Student: The target is an NADP-dependent oxidoreductase domain-containing protein: MNQKKILREVLLPDGTKLAKLGQGTWYMGEKSRLWQQEVKALAMGIEYGMTLIDTAEMYGEGAAEELVGEAIKPYPRETLHIVSKVYPHHAGRKTIFKSCEASLRRLGLDYLDLYLLHWRGNIPLEETVECMNELVAQGKIKHWGVSNFDTEDMEELWQTPGGDRCSTNQVLYHLNSRGTEYDLQPWLKAHRLPMMAYCPMAHNLSTRQRIAQNPVVQEIAQNYGLTVEQILLCFVLGQENVMAIPKASQPDHVKDNAQVYDISIHEEDWQRINLAFPAPQHKTYLDIL
The starting design is an 87-residue minibinder: MKAKSFNELLDFAVARGDNQEGIEEAIKAIEELNKKFKDKEKLLKRVDEETAKFLKKLKREGANEETVFKAYYYNYQMRKVAKKLFA

The predicted pose of the binder on its target:
């Protein structure tokens, strides 16, 4: 019942350990004047133990993958978990192998630790699943998973031959978007899949302001000497089966994120937060961004 | 006062800051398009054709990645609704 201590790891279904706090890269690698700062931020994250790095072929049309490729060069490959994603229209037999190879080239890697279907499109799940399992057999990826799948989509995937080899689902989750708690998080936990939370500090500016201006959040931030961002990360990482991939392009923000493992917010203060940002009482559509 | 076209409804969906409202607008777009079809496969094909036109428009206008992603995701939601409209 008590969520005071944040665990440092989650498990994939095969027992592979992932750092619970990773690094996102959406919008990184797109401005040359920021490139070296972003490389340094990713490297600092690795040194603080944020050894899972999430990227995608979509991000900057490959620029984020190239940035990650530069940032990881100094580190032993086996200490890292590199995650990328394929467009749904590339996720079939005609294109997925070429897309995976292109991602590996941009990253400078021989394999991905995780390869995700970025969202569901028109290619039948059966075809995508067959191709993902072939990529595993070829040694190009260690595991595969999905992103932006709601509970109904996961159930259809599980009924697809070979679909129960899916390792994870990456979705939006933060203090002001808790809809996944209704049935998706219980479903994932029952099937031993960790949930990867993207945008755990909220991407949308008006949402971010609503959280930051909430009197309970402000009081807790002041009483504990925390940023609002640290409270948001503590909320997400406090969920047993959830890991997070916040983007931090500045070294100081990377350091702030790393400190959340040492933060303990009392249960009574979490109860106050839960009253201000209540858990879902009914099913809603899966949120994005 | 005239009914919004499919692309106008999708434009509203993508512009919404609240994803729940954006999805409701996308569903209205599929309901408007559905007035002429009794065949699930024809409806799904038309939804995809109209979404492809919208994506080309977004590309010409230089839409950012967030806007493009929303268009793809709302296309998926519209396809789910279209599948459920037929027994």
């Amino acid at each position: 019942m008590n969520q005071k201590k944040i665990l440092r790891e989650v498990l994939l279904p095969d027992g592979t350990k992932l750092a619970k706090l990773g690094q996102g890269t959406w919008y990184m690698g797109e401005k040359s004047r920021l490139w070296q700062q972003e490389v340094k931020a990713l490297a600092m994250g690795i040194e603080y133990g944020m050894t899972l790095i999430d990227t995608a072929e979509m991000y900057g049309e490959g620029a984020a993958e190239e940035l990650v490729g530069e940032a990881i060069k100094p580190y032993p490959r086996e200490t890292l978990h590199i995650v990328s994603k394929v467009y749904p229209h590339h996720a079939g037999r005609k294109t997925i192998f070429k897309s995976c190879e292109a991602s590996l080239r941009r990253l400078g890697l021989d394999y991905l630790d995780l390869y995700l279907l970025h969202w569901r499109g028109n290619i039948p799940l059966e075809e995508t699943v067959e191709c993902m399992n072939e990529l595993v057999a070829q040694g190009k990826i260690k595991h595969w998973g999905v992103s932006n799948f709601d509970t109904e989509d996961m159930e259809e995937l599980w009924q697809t031959p070979g679909g129960d080899r899916c390792s994870t689902n990456q979705v939006l989750y933060h203090l002001n978007s808790r809809g996944t708690e209704y049935d998706l998080q219980p479903w994932l936990k029952a099937h031993r899949l960790p949930m990867m939370a993207y945008c755990p500090m909220a991407h949308n500016l008006s949402t971010r302001q609503r959280i930051a201006q909430n009197p309970v959040v402000q009081e807790i931030a002041q009483n504990y000497g925390l940023t609002v961002e640290q409270i948001l990360l503590c909320f997400v990482l406090g969920q047993e089966n959830v890991m997070a991939i916040p983007k931090a392009s500045q070294p100081d923000h990377v350091k702030d994120n790393a400190q959340v493992y040492d933060i303990s917010i009392h249960e009574e203060d979490w109860q106050r937060i839960n009253l201000a940002f209540p858990a879902p009482q009914h099913k809603t559509y899966l949120d994005i961004l | 006062m005239k009914a919004k076209s499919f692309n106008e409804l999708l434009d509203f969906a993508v512009a919404r800051g609240d994803n729940q409202e954006g999805i409701e607008e996308a569903i209205k777009a599929i309901e408007e398009l559905n007035k002429k079809f009794k065949d699930k496969e024809k409806l799904l094909k038309r939804v995809d054709e109209e979404t492809a036109k919208f994506l080309k428009k977004l590309k010409r206008e230089g839409a950012n990645e967030e806007t493009v992603f929303k268009a793809y995701y709302y296309n998926y939601q519209m396809r789910k609704v279209a599948k459920k409209l037929f027994a």
How does it sit?

Tutor: Binder helix 4 runs from target Trp26 past Trp119 to Glu152, while helix 2 lies against target Tyr285. All structures and outcomes here are computed predictions, untested by experiment.

Student: Binder Lys38, in a loop, and Glu49, on helix 3, make no lasting target contact. Is swapping lysine 38 to glutamate and glutamate 49 to lysine likely to reinforce the interaction?

Tutor: No, it is predicted to stay much as it is. Neither new side chain engages the target, which probably explains why.

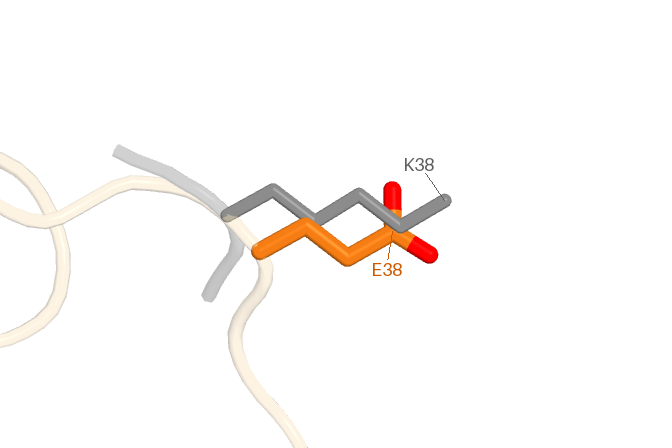
Lysine 38 to glutamate, old side chain gray and new orange, with no target residue (blue in other close-ups) near enough to draw. Here and below, any dashes link polar atoms that lie close in one sampled model; a bond that most other predictions lack is treated as absent in the text.

Student: Binder Ile27 rests on target Tyr285, and binder Asp48 hydrogen-bonds to target Asn122. How would isoleucine 27 to alanine with aspartate 48 to lysine fare?

Tutor: Likely worse than the parent sequence, meaning the best design so far. Alanine only grazes Tyr285, lysine loses Asn122, and binder Arg79 stops packing there too. Either swap could be responsible.

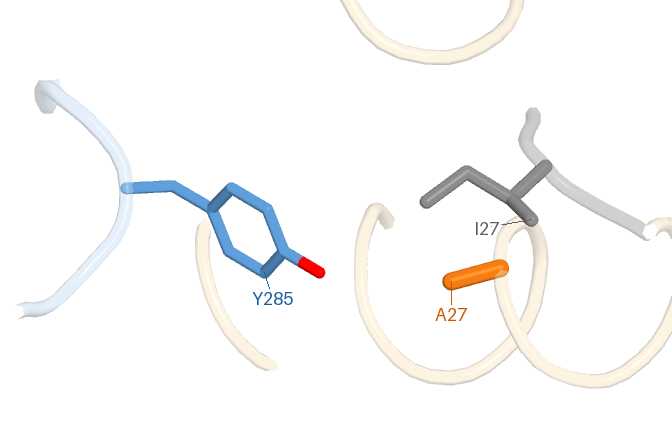
Isoleucine 27 to alanine, beside target Tyr285.

Student: Is isoleucine 27 to methionine alone, at that same tyrosine, predicted to bind more strongly?

Tutor: No, it appears comparable. Methionine also only brushes target Tyr285, so close packing here seems dispensable, which casts some suspicion on the earlier swap of binder Asp48.

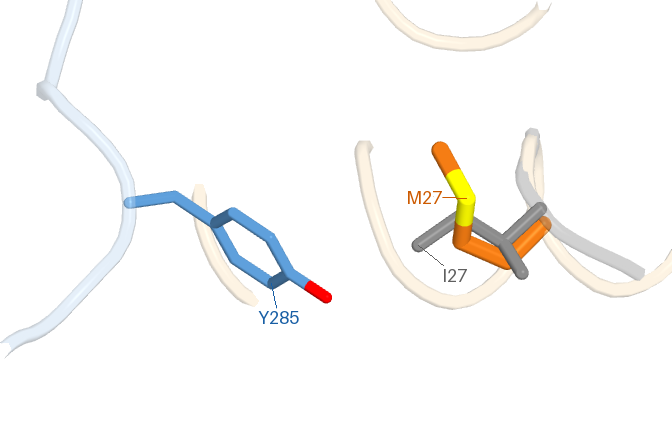
Isoleucine 27 to methionine, beside target Tyr285.

Student: Binder Gln20, on helix 2, lies against target Tyr285 and hydrogen-bonds to its backbone and to Asp287. Binder Arg79 touches and hydrogen-bonds to target Asn122. Can I order glutamine 20 to phenylalanine with arginine 79 to lysine without losing binding?

Tutor: No, predicted binding drops. Lysine keeps the hydrogen bond but not the packing, while phenylalanine leans on target Asp287 and cannot replace glutamine's hydrogen bonds. Either loss may matter.

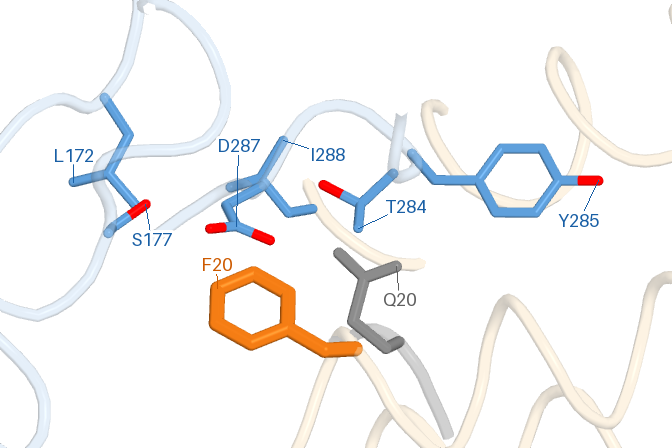
Glutamine 20 to phenylalanine, near target Thr284, Tyr285 and Asp287.

Student: Binder loop residue Asn64 grazes target Tyr27. Binder Tyr76, on helix 4, contacts target Arg120 and Asp153, hydrogen-bonding to the latter. Would asparagine 64 to serine with tyrosine 76 to histidine reinforce the interaction?

Tutor: Yes, it is predicted to, and both swaps enter the parent sequence. Serine has no lasting contact, while histidine keeps the Arg120 packing and Asp153 bond. Binder Asp48 and Glu65 gain packing, though Arg79 loses a hydrogen bond and Lys80 a salt bridge. The smaller ring may suit this charged patch, but neither swap is isolated.

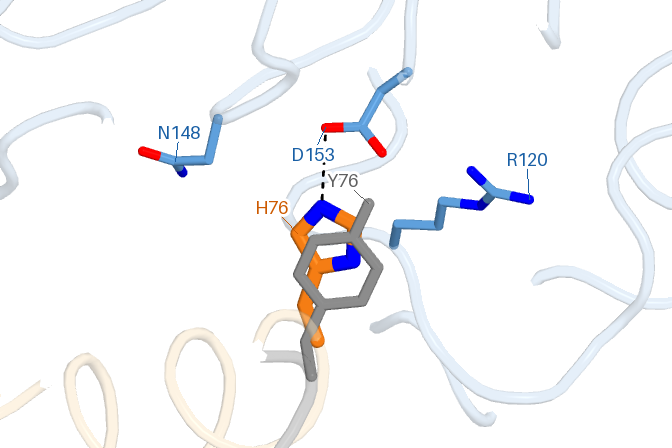
Tyrosine 76 to histidine, among target Arg120, Asn148 and Asp153.

Student: On helix 4, binder Glu65 hydrogen-bonds to target Trp26 and the Gly60 backbone, near the like-charged Glu30. Binder Phe69 nestles against target Trp119, Ile288 and Leu289, among others. How would glutamate 65 to phenylalanine with phenylalanine 69 to valine fare?

Tutor: Likely far worse than the parent sequence. Both new side chains touch target Met58 and Leu289, but position 65 loses its hydrogen bonds, and valine misses target Asn148, Tyr198 and Ile288. Lost polar anchoring, a poorly filled hydrophobic patch, or both could explain it.

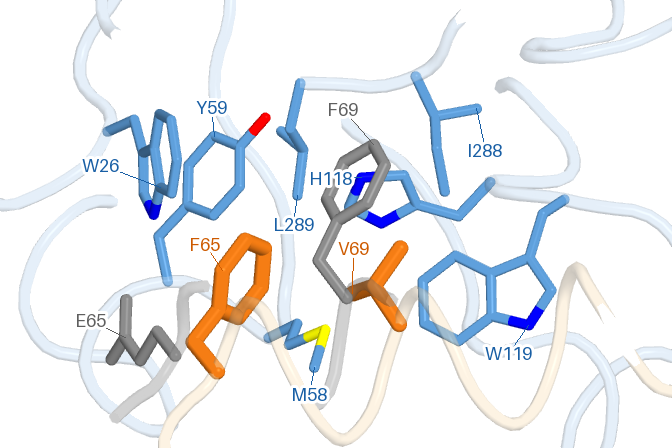
Glutamate 65 to phenylalanine and phenylalanine 69 to valine, near target Trp26, Met58, Trp119 and Leu289.

Student: Binder Glu24 touches and hydrogen-bonds to target Tyr285. Is glutamate 24 to phenylalanine predicted to bind more strongly?

Tutor: No, it appears comparable. The ring finds no stable partner, and binder Gln20 loses its bond to target Asp287, so neither hydrogen bond seems essential.

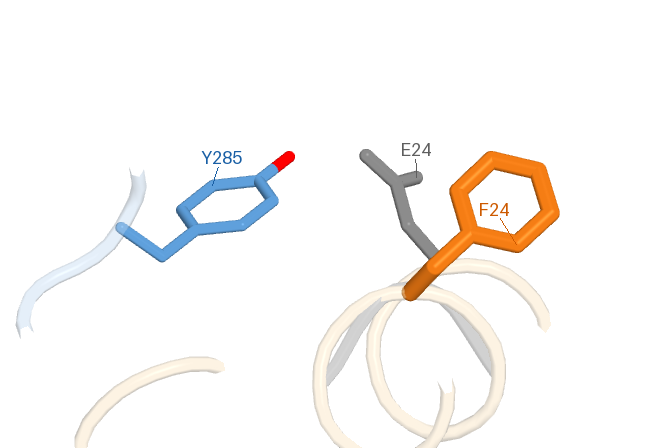
Glutamate 24 to phenylalanine, beside target Tyr285.

Student: Binder Asn75, on helix 4, hardly reaches target Gly121. Can I order asparagine 75 to histidine without losing binding?

Tutor: Yes, binding is expected to improve, and this swap joins the parent sequence. Histidine settles against Gly121, plausibly because a flat ring suits the exposed backbone of glycine. Elsewhere, binder Gln20 gains contact with target Thr284 and binder Glu66 with target Tyr27, while binder Asn19 releases target Ile288.

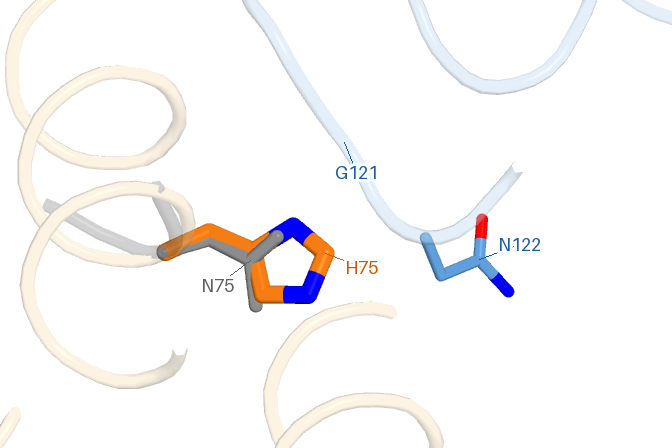
Asparagine 75 to histidine, beside target Gly121 and Asn122.

Student: Binder Gln20 now holds target Thr284, Tyr285 and Asp287, and binder Tyr74 rests on target Ile288. Would glutamine 20 to lysine with tyrosine 74 to phenylalanine reinforce the interaction?

Tutor: No, the prediction is that they undermine it. Lysine merely skims Thr284, and phenylalanine leaves Ile288. A plausible cost is the bond from glutamine's amide to the target backbone.

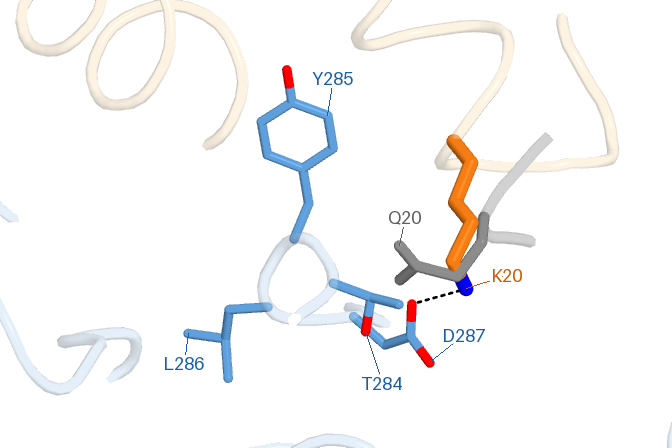
Glutamine 20 to lysine, near target Thr284, Tyr285 and Asp287.

Student: How would tyrosine 74 to phenylalanine fare alongside glutamate 65 to aspartate, shortening the side chain that bonds to target Trp26 and Gly60?

Tutor: Likely on par with the parent sequence. Aspartate keeps the Trp26 bond but loses Gly60, and phenylalanine now retains target Ile288. That tolerance suggests lysine was the previous variant's main problem.

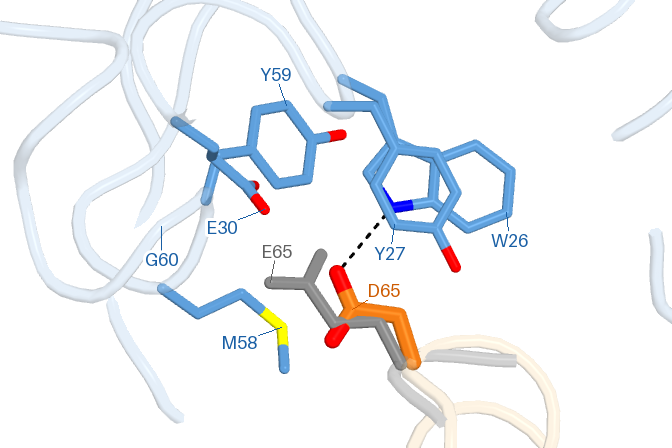
Glutamate 65 to aspartate, near target Trp26, Tyr27, Glu30 and Gly60.

Student: Binder loop residue Asp18 hydrogen-bonds to target Asn204. Is aspartate 18 to threonine predicted to bind more strongly?

Tutor: No, it appears comparable. That bond goes, as do binder Glu66's side-chain contacts with target Tyr27, but threonine meets target Ile288, perhaps compensating through its methyl group.

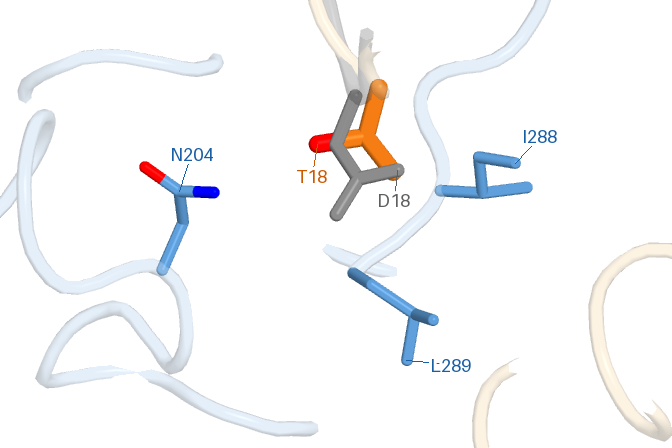
Aspartate 18 to threonine, near target Asn204, Ile288 and Leu289.

Student: Can I order aspartate 18 to serine instead, at that same asparagine, without losing binding?

Tutor: No, binding is expected to drop. The same contacts disappear, and serine makes no lasting one of its own, probably being too small to supply threonine's packing.

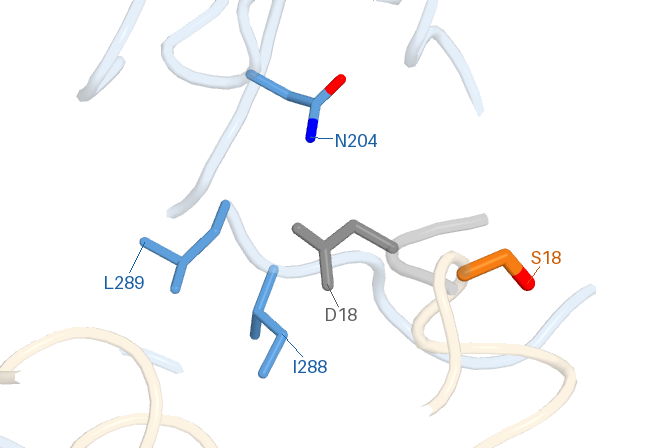
Aspartate 18 to serine, near target Asn204, Ile288 and Leu289.

Student: Is aspartate 18 to tyrosine likely to reinforce the interaction?

Tutor: No, it is predicted to weaken greatly. Tyrosine touches target Asn204, Ile288 and Leu289 without the hydrogen bond, while binder Glu66 loses packing against both target Trp26 and Tyr27. The bulky ring may disturb the neighboring fit, though the contacts don't fully explain so large a drop.

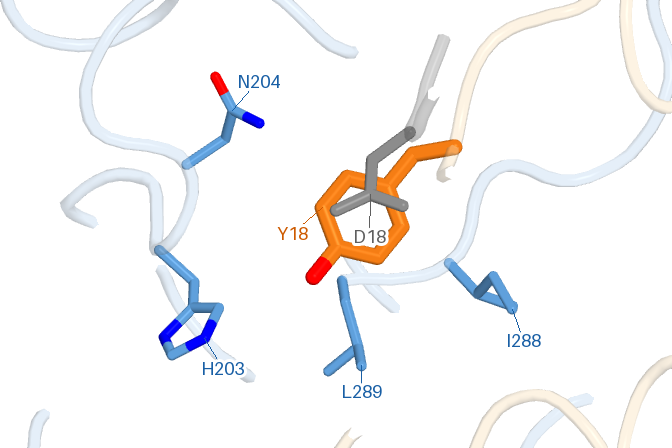
Aspartate 18 to tyrosine, among target His203, Asn204, Ile288 and Leu289.

Student: Binder Phe69 now sits among target Trp26, Met58, Tyr59, Trp119 and Leu289. Binder Arg79 bonds to the target's Gly121 backbone and touches Asn122. How would phenylalanine 69 to serine with arginine 79 to tryptophan fare?

Tutor: Likely worse than the parent sequence. Serine retains only Trp119, and tryptophan only Asn122. Vacating the hydrophobic patch is a plausible cause, but the lost backbone bond may contribute.

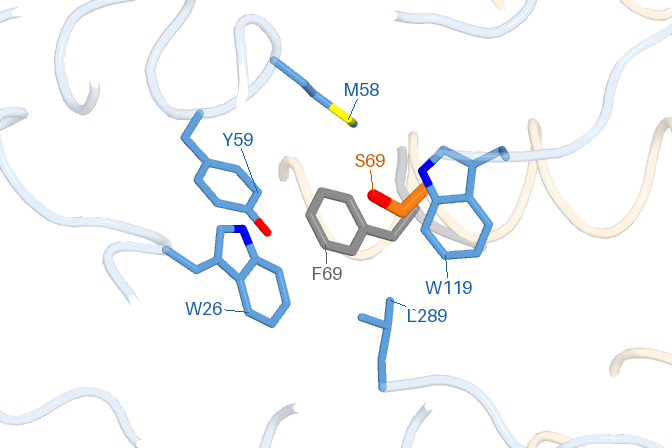
Phenylalanine 69 to serine, among target Trp26, Met58, Tyr59, Trp119 and Leu289.

Student: Binder His76 lies against target Arg120 and bonds to Asp153, while binder Arg79 holds target Gly121 and Asn122. Is histidine 76 to tyrosine with arginine 79 to lysine predicted to bind more strongly?

Tutor: No, it is predicted to bind far more weakly. Tyrosine keeps both partners, lysine trades arginine's contacts for a hydrogen bond to Asn122, and binder Gln20, Glu24 and Asp48 lose packing. This fits a preference for histidine, but the lysine also appears in another weaker variant, so the blame may be shared.

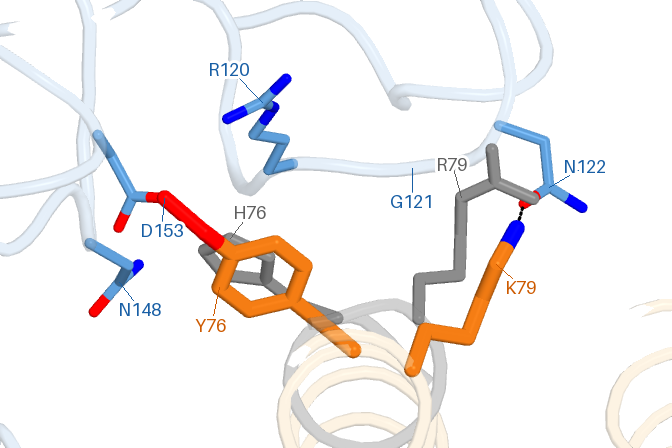
Histidine 76 to tyrosine and arginine 79 to lysine, near target Arg120, Gly121, Asn122 and Asp153.

Student: Which design comes out best overall?

Tutor: The one carrying asparagine 64 to serine, asparagine 75 to histidine and tyrosine 76 to histidine. It has a confidently modelled interface and is predicted to bind far better than the start: MKAKSFNELLDFAVARGDNQEGIEEAIKAIEELNKKFKDKEKLLKRVDEETAKFLKKLKREGASEETVFKAYYYHHQMRKVAKKLFA

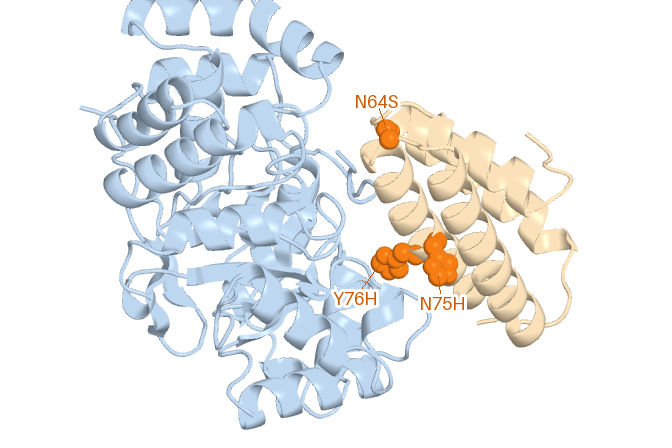
The final complex, target pale blue and binder pale orange, with binder Ser64, His75 and His76 as orange spheres.

Student: What does this target want from a binder?

Tutor: The predictions favor an interface carried by helix 4. At one end, an acidic residue at binder position 65 hydrogen-bonds to target Trp26, and a large aromatic at 69 fills the patch around target Trp119. Further along, they favor binder His75 against target Gly121, binder His76 by target Arg120 and Asp153, and binder Arg79 by target Asn122. Outside that helix, they favor binder Gln20 bonding to the target's Tyr285 backbone, and aspartate or threonine at binder position 18. Of these preferences, only those at 18 and 75 rest on single swaps.

Binder positions 24, 27, 38 and 49 appear more forgiving. The predictions argue against serine and especially tyrosine at 18 and, more tentatively, against shrinking Phe69, replacing Gln20 or Arg79, making position 65 hydrophobic, or reversing the charge at 48.